# A nanobody against a pyrin domain-containing protein from Pomacentridae

The target is a pyrin domain-containing protein from Pomacentridae, possibly a single domain of it: MTTPKEILLRTLEELGKEEFDKFKWYLNQEGVLEDFKSIPKSRLEDANRVNTVDQMVQINGTTNAIKVTEKVLMKMNKIELVRKISRTIKECTGK

The binder starts as this nanobody, numbered sequentially rather than by an antibody scheme: QVQLVESGGGLVQAGGSLRLSCAASGRTTSIAAFGWFRQAPGKEREFVAVVQYKTGSTDYAHSVKGRFTISRDNAKNTVYLQMNSLKPEDTAVYYCAVLTENEDGFFDEYWGQGTQVTVSS

Folding the sequences together gives this model.
Amino acid sequence: MTTPKEILLRTLEELGKEEFDKFKWYLNQEGVLEDFKSIPKSRLEDANRVNTVDQMVQINGTTNAIKVTEKVLMKMNKIELVRKISRTIKECTGK
Amino acid sequence: QVQLVESGGGLVQAGGSLRLSCAASGRTTSIAAFGWFRQAPGKEREFVAVVQYKTGSTDYAHSVKGRFTISRDNAKNTVYLQMNSLKPEDTAVYYCAVLTENEDGFFDEYWGQGTQVTVSS
Repeated sequence: MTTPKEILLRTLEELGKEEFDKFKWYLNQEGVLEDFKSIPKSRLEDANRVNTVDQMVQINGTTNAIKVTEKVLMKMNKIELVRKISRTIKECTGK
Repeated sequence: QVQLVESGGGLVQAGGSLRLSCAASGRTTSIAAFGWFRQAPGKEREFVAVVQYKTGSTDYAHSVKGRFTISRDNAKNTVYLQMNSLKPEDTAVYYCAVLTENEDGFFDEYWGQGTQVTVSS
């Protein structure tokens, strides 16, 4: 059974270097994440994809990590990734 | 719940143009993005274009950049796909989709039934 952290990791692995850097930039922004704590730049600037998933879950919890990932990917126009993560999460939480 | 109806498909010669429309109805206040997808016989459904509802930001599949233009009319909850310089490879059933943001902050997707586009050589 695939865990939420594994789903998030696979999602970030679909991003190239430049896209991943932009994703991390969004995680640091205020206001976009009203009910989600922004992640300090010091925790992100050298983080790889595994570290980033761990930071998202540690700081905000699994459910909010999923929500922010979908929201950020929408802002980046990564619609196929949003659809993929949404379907995968529904399959896992429905089990 | 969002219902989608596509129109504007048909038969056109290579090099020609078509404009697809898709009207959304129902619970449309939560729409975050409109999208166009297509599925050729024997192939998987593939992304064509997306437009964000609020900002109007767009993106396209590489294969259609410069030839296709997505646009929207938020007052009518309608999205359009202007398809120019059509090639036989563009032959497919074209689907309209929307992504909605629900109250829990997750996204749901809704699909139209599709409209056939056939490009003859």

Nothing here is measured: every structure and every effect on binding is a computed prediction.

## CDR3 and CDR1 along the target helices

In the first mutant, F107N, predicted recognition of the target is poorer. F107, in the binder's CDR3, rests against target E70, M74 and V82 and makes a backbone hydrogen bond to S86. Asparagine retains only the V82 contact. A small polar amide is probably a poor replacement for a ring that covers methionine and valine, and the starting design remains the current lead.

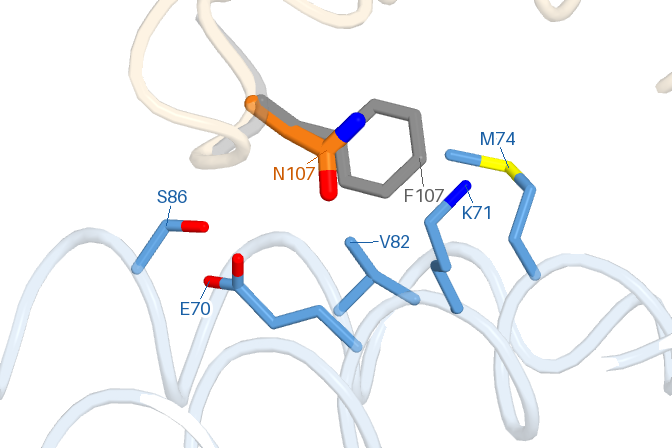
F107N beside target E70, K71, M74, V82 and S86, with the old side chain gray, the new one orange and target residues blue. These views use one predicted model apiece and draw its polar contacts as dashes; only those that persist from model to model count as bonds in the text.

The modelled grip of the A32Y mutant neither tightens nor loosens. A32, in CDR1, only grazes target M74, whereas tyrosine settles against it. There is evidently room for a ring, but the added contact brings no clear benefit, and the substitution is not kept.

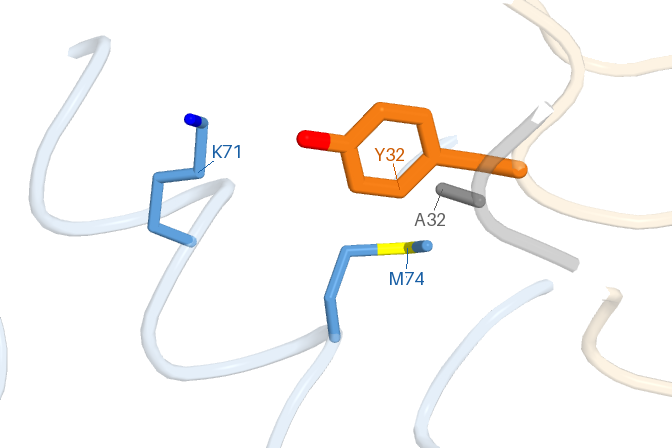
A32Y with target K71 and M74.

E109P probably leaves the binder holding the target less tightly. The CDR3 glutamate forms salt bridges with target R83 and R87, while the uncharged proline merely touches R83. Binder Q52 and F107 gain contacts, but framework F37 and F47 lose theirs with target R83 and E80, respectively. The lost charge pairing is a likely cause, though proline's constraint on the backbone may contribute. E109 stays.

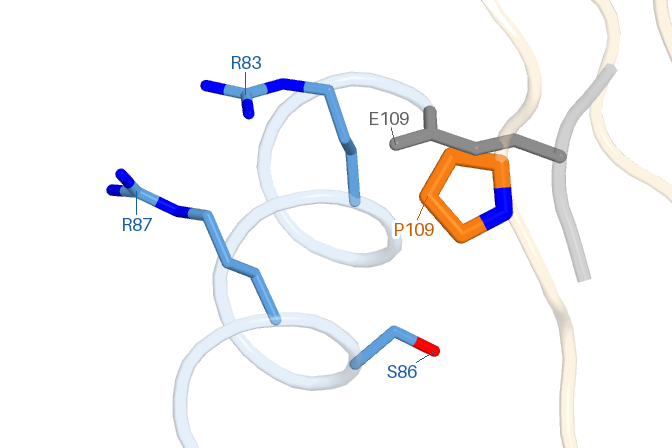
E109P with target R83, S86 and R87.

## Around target I79

The V50P substitution is predicted to spare affinity for the target. Valine and proline both lie against target I79 from this CDR2 position, so a compact nonpolar side chain seems sufficient. Elsewhere, binder A33 reaches I79, and binder L99 gains a contact with target R83 as W111 loses one. The current lead is unchanged.

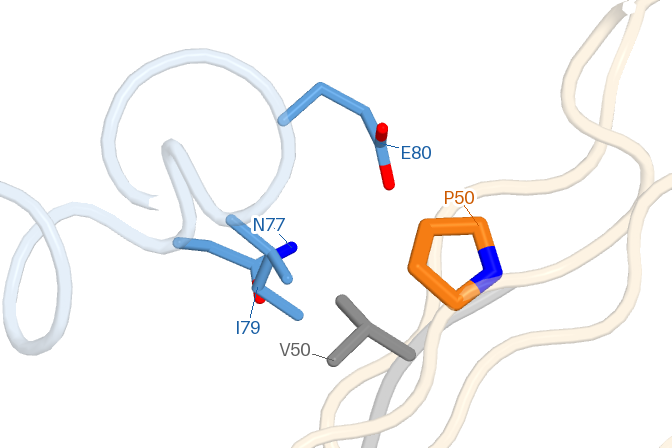
V50P with target N77, I79 and E80.

In the A33F mutant, computed recognition of the target is poorer. The CDR1 alanine scarcely reaches target M74, while phenylalanine meets M74, N77 and I79, and binder Q52 and L99 add contacts too. These gains do not explain the result, although the ring may crowd its neighbours. Alanine is retained.

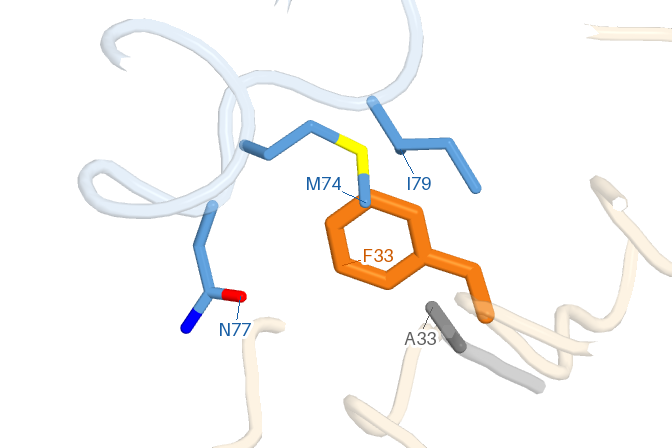
A33F with target M74, N77 and I79.

## The middle of CDR3

With G105F, the binder's predicted grip is about the same. Glycine lies at the edge of contact with target K67 and E70. The new ring leans on K67, and neighbouring binder F106 picks up target I89. As with A32Y, extra aromatic surface yields no clear gain, and the substitution is left behind.

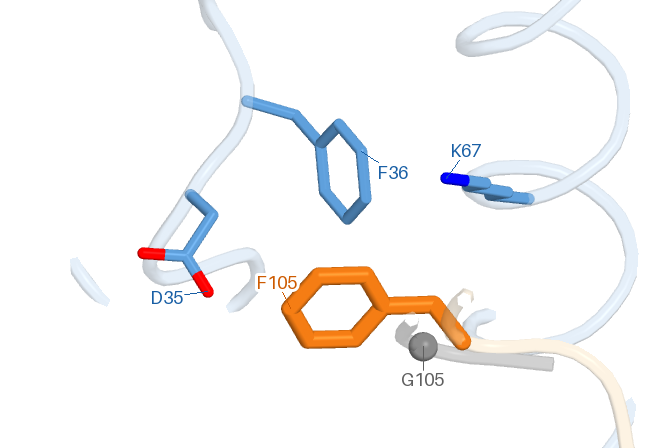
G105F with target D35, F36 and K67.

E103L is expected to leave the binder holding the target more tightly. Neither glutamate nor leucine at this CDR3 position makes a lasting contact with the target, so contacts offer no explanation. Removing a negative charge from an acidic loop might alter its preferred shape, but that is conjecture. This mutant becomes the current lead.

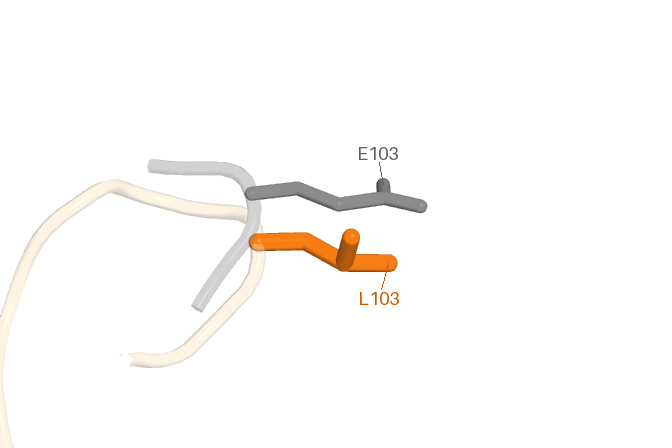
E103L, with no target residue near enough to be drawn.

The F106Y substitution compromises predicted affinity for the target. In CDR3, F106 spans target T63, I66 and K67 on a helix, whereas tyrosine holds only K67. Binder F47, V50 and Q52 also adjust their contacts around target N77 and I79. Tyrosine differs by just a hydroxyl, which may be costly to bury against the nonpolar I66. The current lead keeps F106.

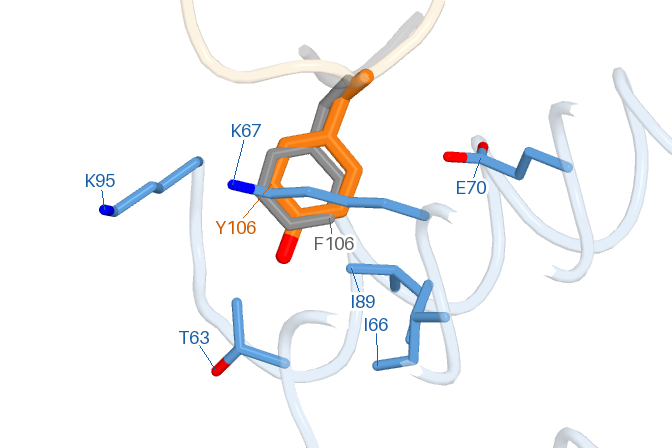
F106Y with target T63, I66, K67, E70, I89 and K95.

## The base of CDR3 and the patch around target M74

In the L99F mutant, modelled recognition of the target is better. Leucine, at the start of CDR3, touches target V82 and R83, while phenylalanine reaches M74, I79 and R83. The broad ring plausibly covers this hydrophobic patch more fully. Binder Q52 also gains a hydrogen bond to the backbone of target K75, although a few contacts elsewhere slip. L99F joins E103L in the current lead.

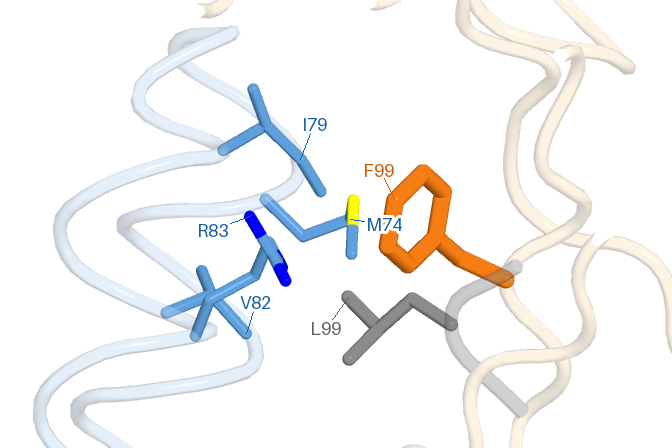
L99F with target M74, I79, V82 and R83.

The predicted grip of the F99I mutant loosens sharply. Isoleucine keeps target M74 and I79 but loses R83, and gains elsewhere, including a salt bridge from binder D108 to target K90, do not compensate. With both leucine and isoleucine trailing phenylalanine, this position appears to need the reach or flat face of a ring as well as hydrophobicity. F99 stays.

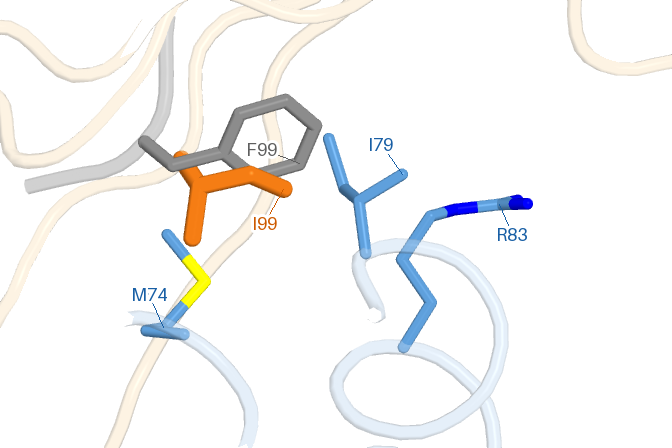
F99I with target M74, I79 and R83.

## CDR2 beside target N77

T58S probably leaves the binder attached about as tightly. In CDR2, T58 makes a backbone hydrogen bond to N77 in a target loop, while serine only brushes that residue. This particular bond seems to matter little, perhaps because other CDR2 residues also hold N77. The current lead retains threonine.

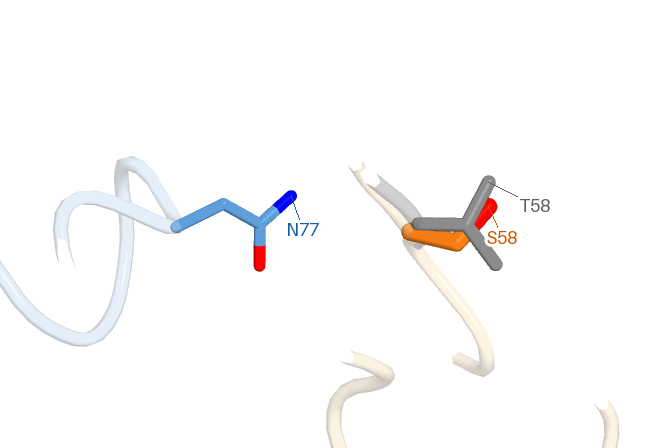
T58S with target N77.

## The target helix bearing E70 and K71

The F107L substitution lowers computed affinity for the target. In the current lead, the CDR3 ring lies across target E70, K71 and M74. Leucine keeps E70 and M74 and adds a backbone hydrogen bond to E70, but loses K71. A smaller nonpolar side chain apparently cannot cover the same stretch of helix, and it is not adopted.

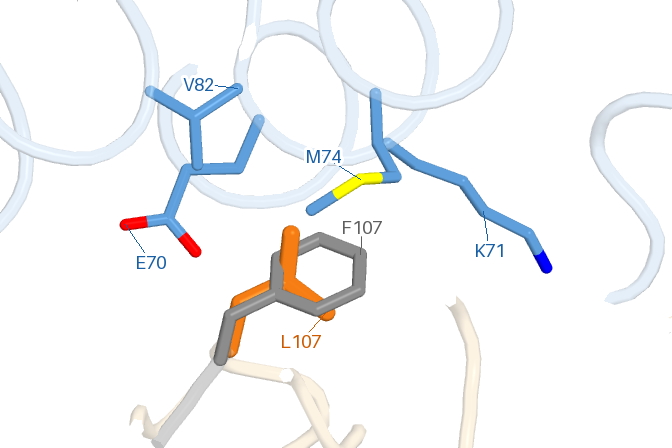
F107L with target E70, K71, M74 and V82.

In the F107V mutant, predicted recognition is also poorer. Valine touches target E70, M74 and V82 and makes backbone hydrogen bonds to E70 and S86, while binder D108 and E109 gain salt bridges. The contact with target K71 is again missing. Asparagine, leucine and valine all fall short, which suggests that the ring's size and shape count for more than these added bonds. F107 stays.

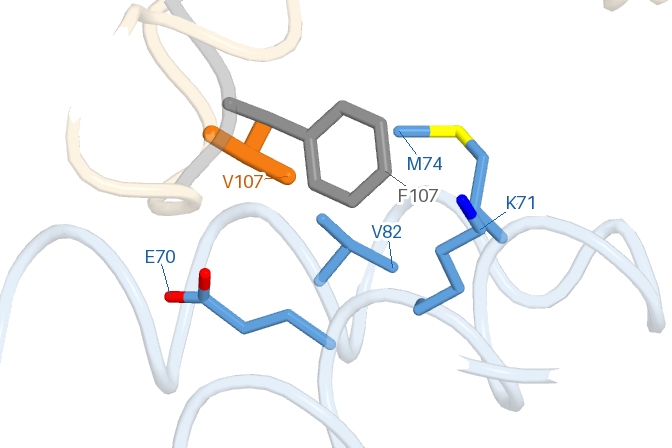
F107V with target E70, K71, M74 and V82.

The modelled grip of the I31D mutant tightens. Isoleucine at this CDR1 position has no stable partner on the target, whereas aspartate forms a salt bridge with target K71. Binder F37 and F99 also gain contacts with target I79 and V82, respectively, although framework R45 comes near the similarly charged target R83. The new charge pair is the simplest explanation for the gain, and I31D is carried into the current lead.

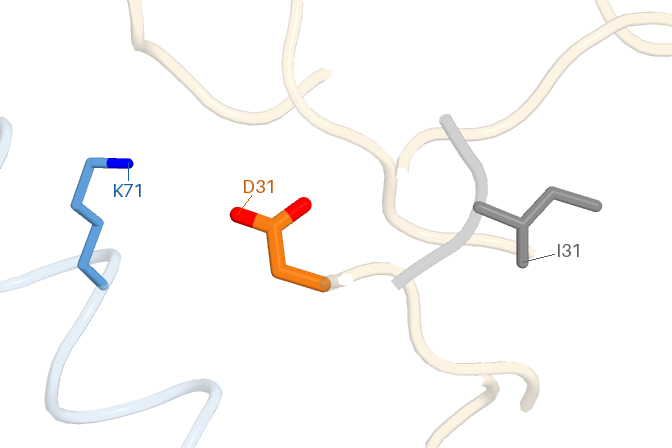
I31D with target K71, the old binder laid onto the new pose.

F106Y, now made in the current lead with F99 and D31, probably leaves the binder holding less tightly. Tyrosine retains target I66 and K67 but loses T63. Binder F99 also lets go of target V82, and binder F107 of target K71. The same outcome in two backgrounds strengthens the inference that the hydroxyl fits poorly here, and phenylalanine remains.

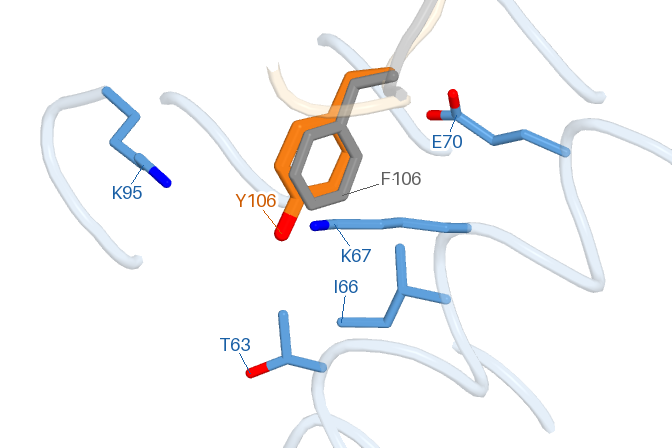
F106Y with target T63, I66, K67, E70 and K95.

## Across the three binder loops

The S57Y substitution severely compromises predicted affinity. The CDR2 serine hydrogen-bonds to target N77, which tyrosine hardly touches. Binder Q52 loses its bond to the target K75 backbone, and framework F37 and F47 both part from target I79. Tyrosine carries its hydroxyl much farther out, so it likely misses N77 while its bulk disturbs the surrounding fit. S57 is kept.

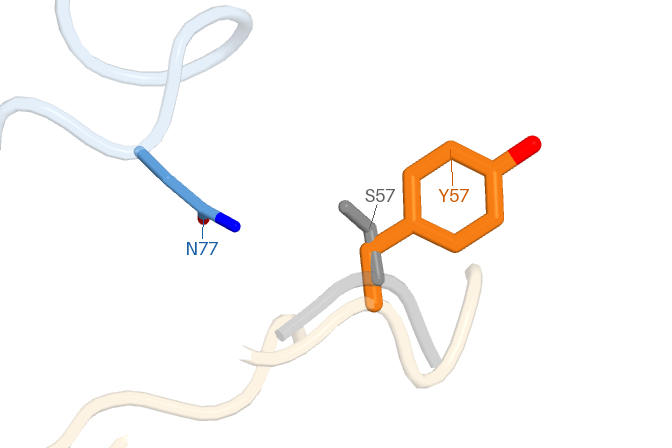
S57Y with target N77.

In the D104K mutant, computed recognition of the target is intact. Both residues make the same backbone hydrogen bond from CDR3 to target K67. A bond made through the main chain can survive a change of side chain, which may be why even charge reversal is tolerated. The current lead keeps aspartate.

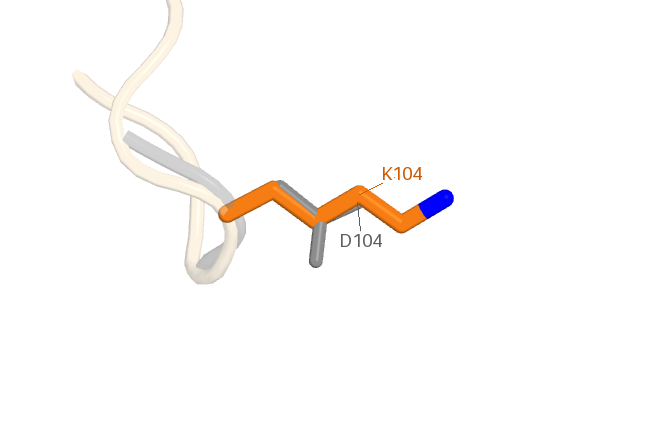
D104K, with no target residue near enough to be drawn.

The predicted grip of the A32S mutant loosens greatly. The CDR1 alanine's faint contact with target M74 disappears, framework F37 and F47 lose target I79, and binder R45 is no longer close to target R83. Since tyrosine was tolerated in the starting design, size alone is an unlikely cause. A small polar group might reshape the loop and shift the binder, but the local contact does not explain so large an effect. A32 stays.

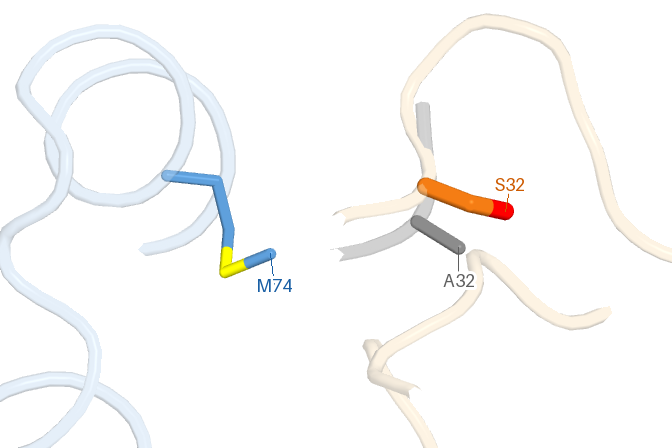
A32S with target M74.

## What this target wants from a binder

The best design combines I31D, L99F and E103L, and is predicted to bind far better than the starting nanobody.

Its sequence is: QVQLVESGGGLVQAGGSLRLSCAASGRTTSDAAFGWFRQAPGKEREFVAVVQYKTGSTDYAHSVKGRFTISRDNAKNTVYLQMNSLKPEDTAVYYCAVFTENLDGFFDEYWGQGTQVTVSS

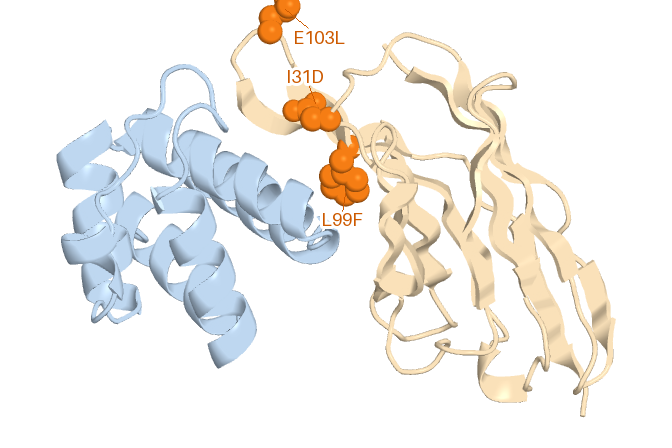
The whole final complex, with the target pale blue, the binder pale orange and the side chains changed by I31D, L99F and E103L as orange spheres.

The predictions favor three CDR3 phenylalanines laid against the target's helices. Binder F99 covers target M74, I79, V82 and R83; binder F106 covers target T63, I66 and K67; and binder F107 covers target E70, K71 and M74. Framework F37 and F47, with V50 in CDR2, add nonpolar contact around target I79.

Around this core, they favor well-placed polar groups. Binder D31 joins E101 in pairing with target K71, and binder E109 pairs with target R87. The binder's small S57 and its Q52 hydrogen-bond to target N77. Leucine is preferred to glutamate at binder position 103, for reasons the contacts do not reveal.

The predictions argue against smaller side chains at binder positions 99 and 107, tyrosine at 106 or 57, phenylalanine at 33, serine at 32 and proline at 109. Positions 50, 58, 104 and 105 each tolerate the one substitution tried, without benefit. Added contact alone is a poor guide on this surface, where the modelled fit appears to depend on matching each side chain's shape and charge to the patch it faces.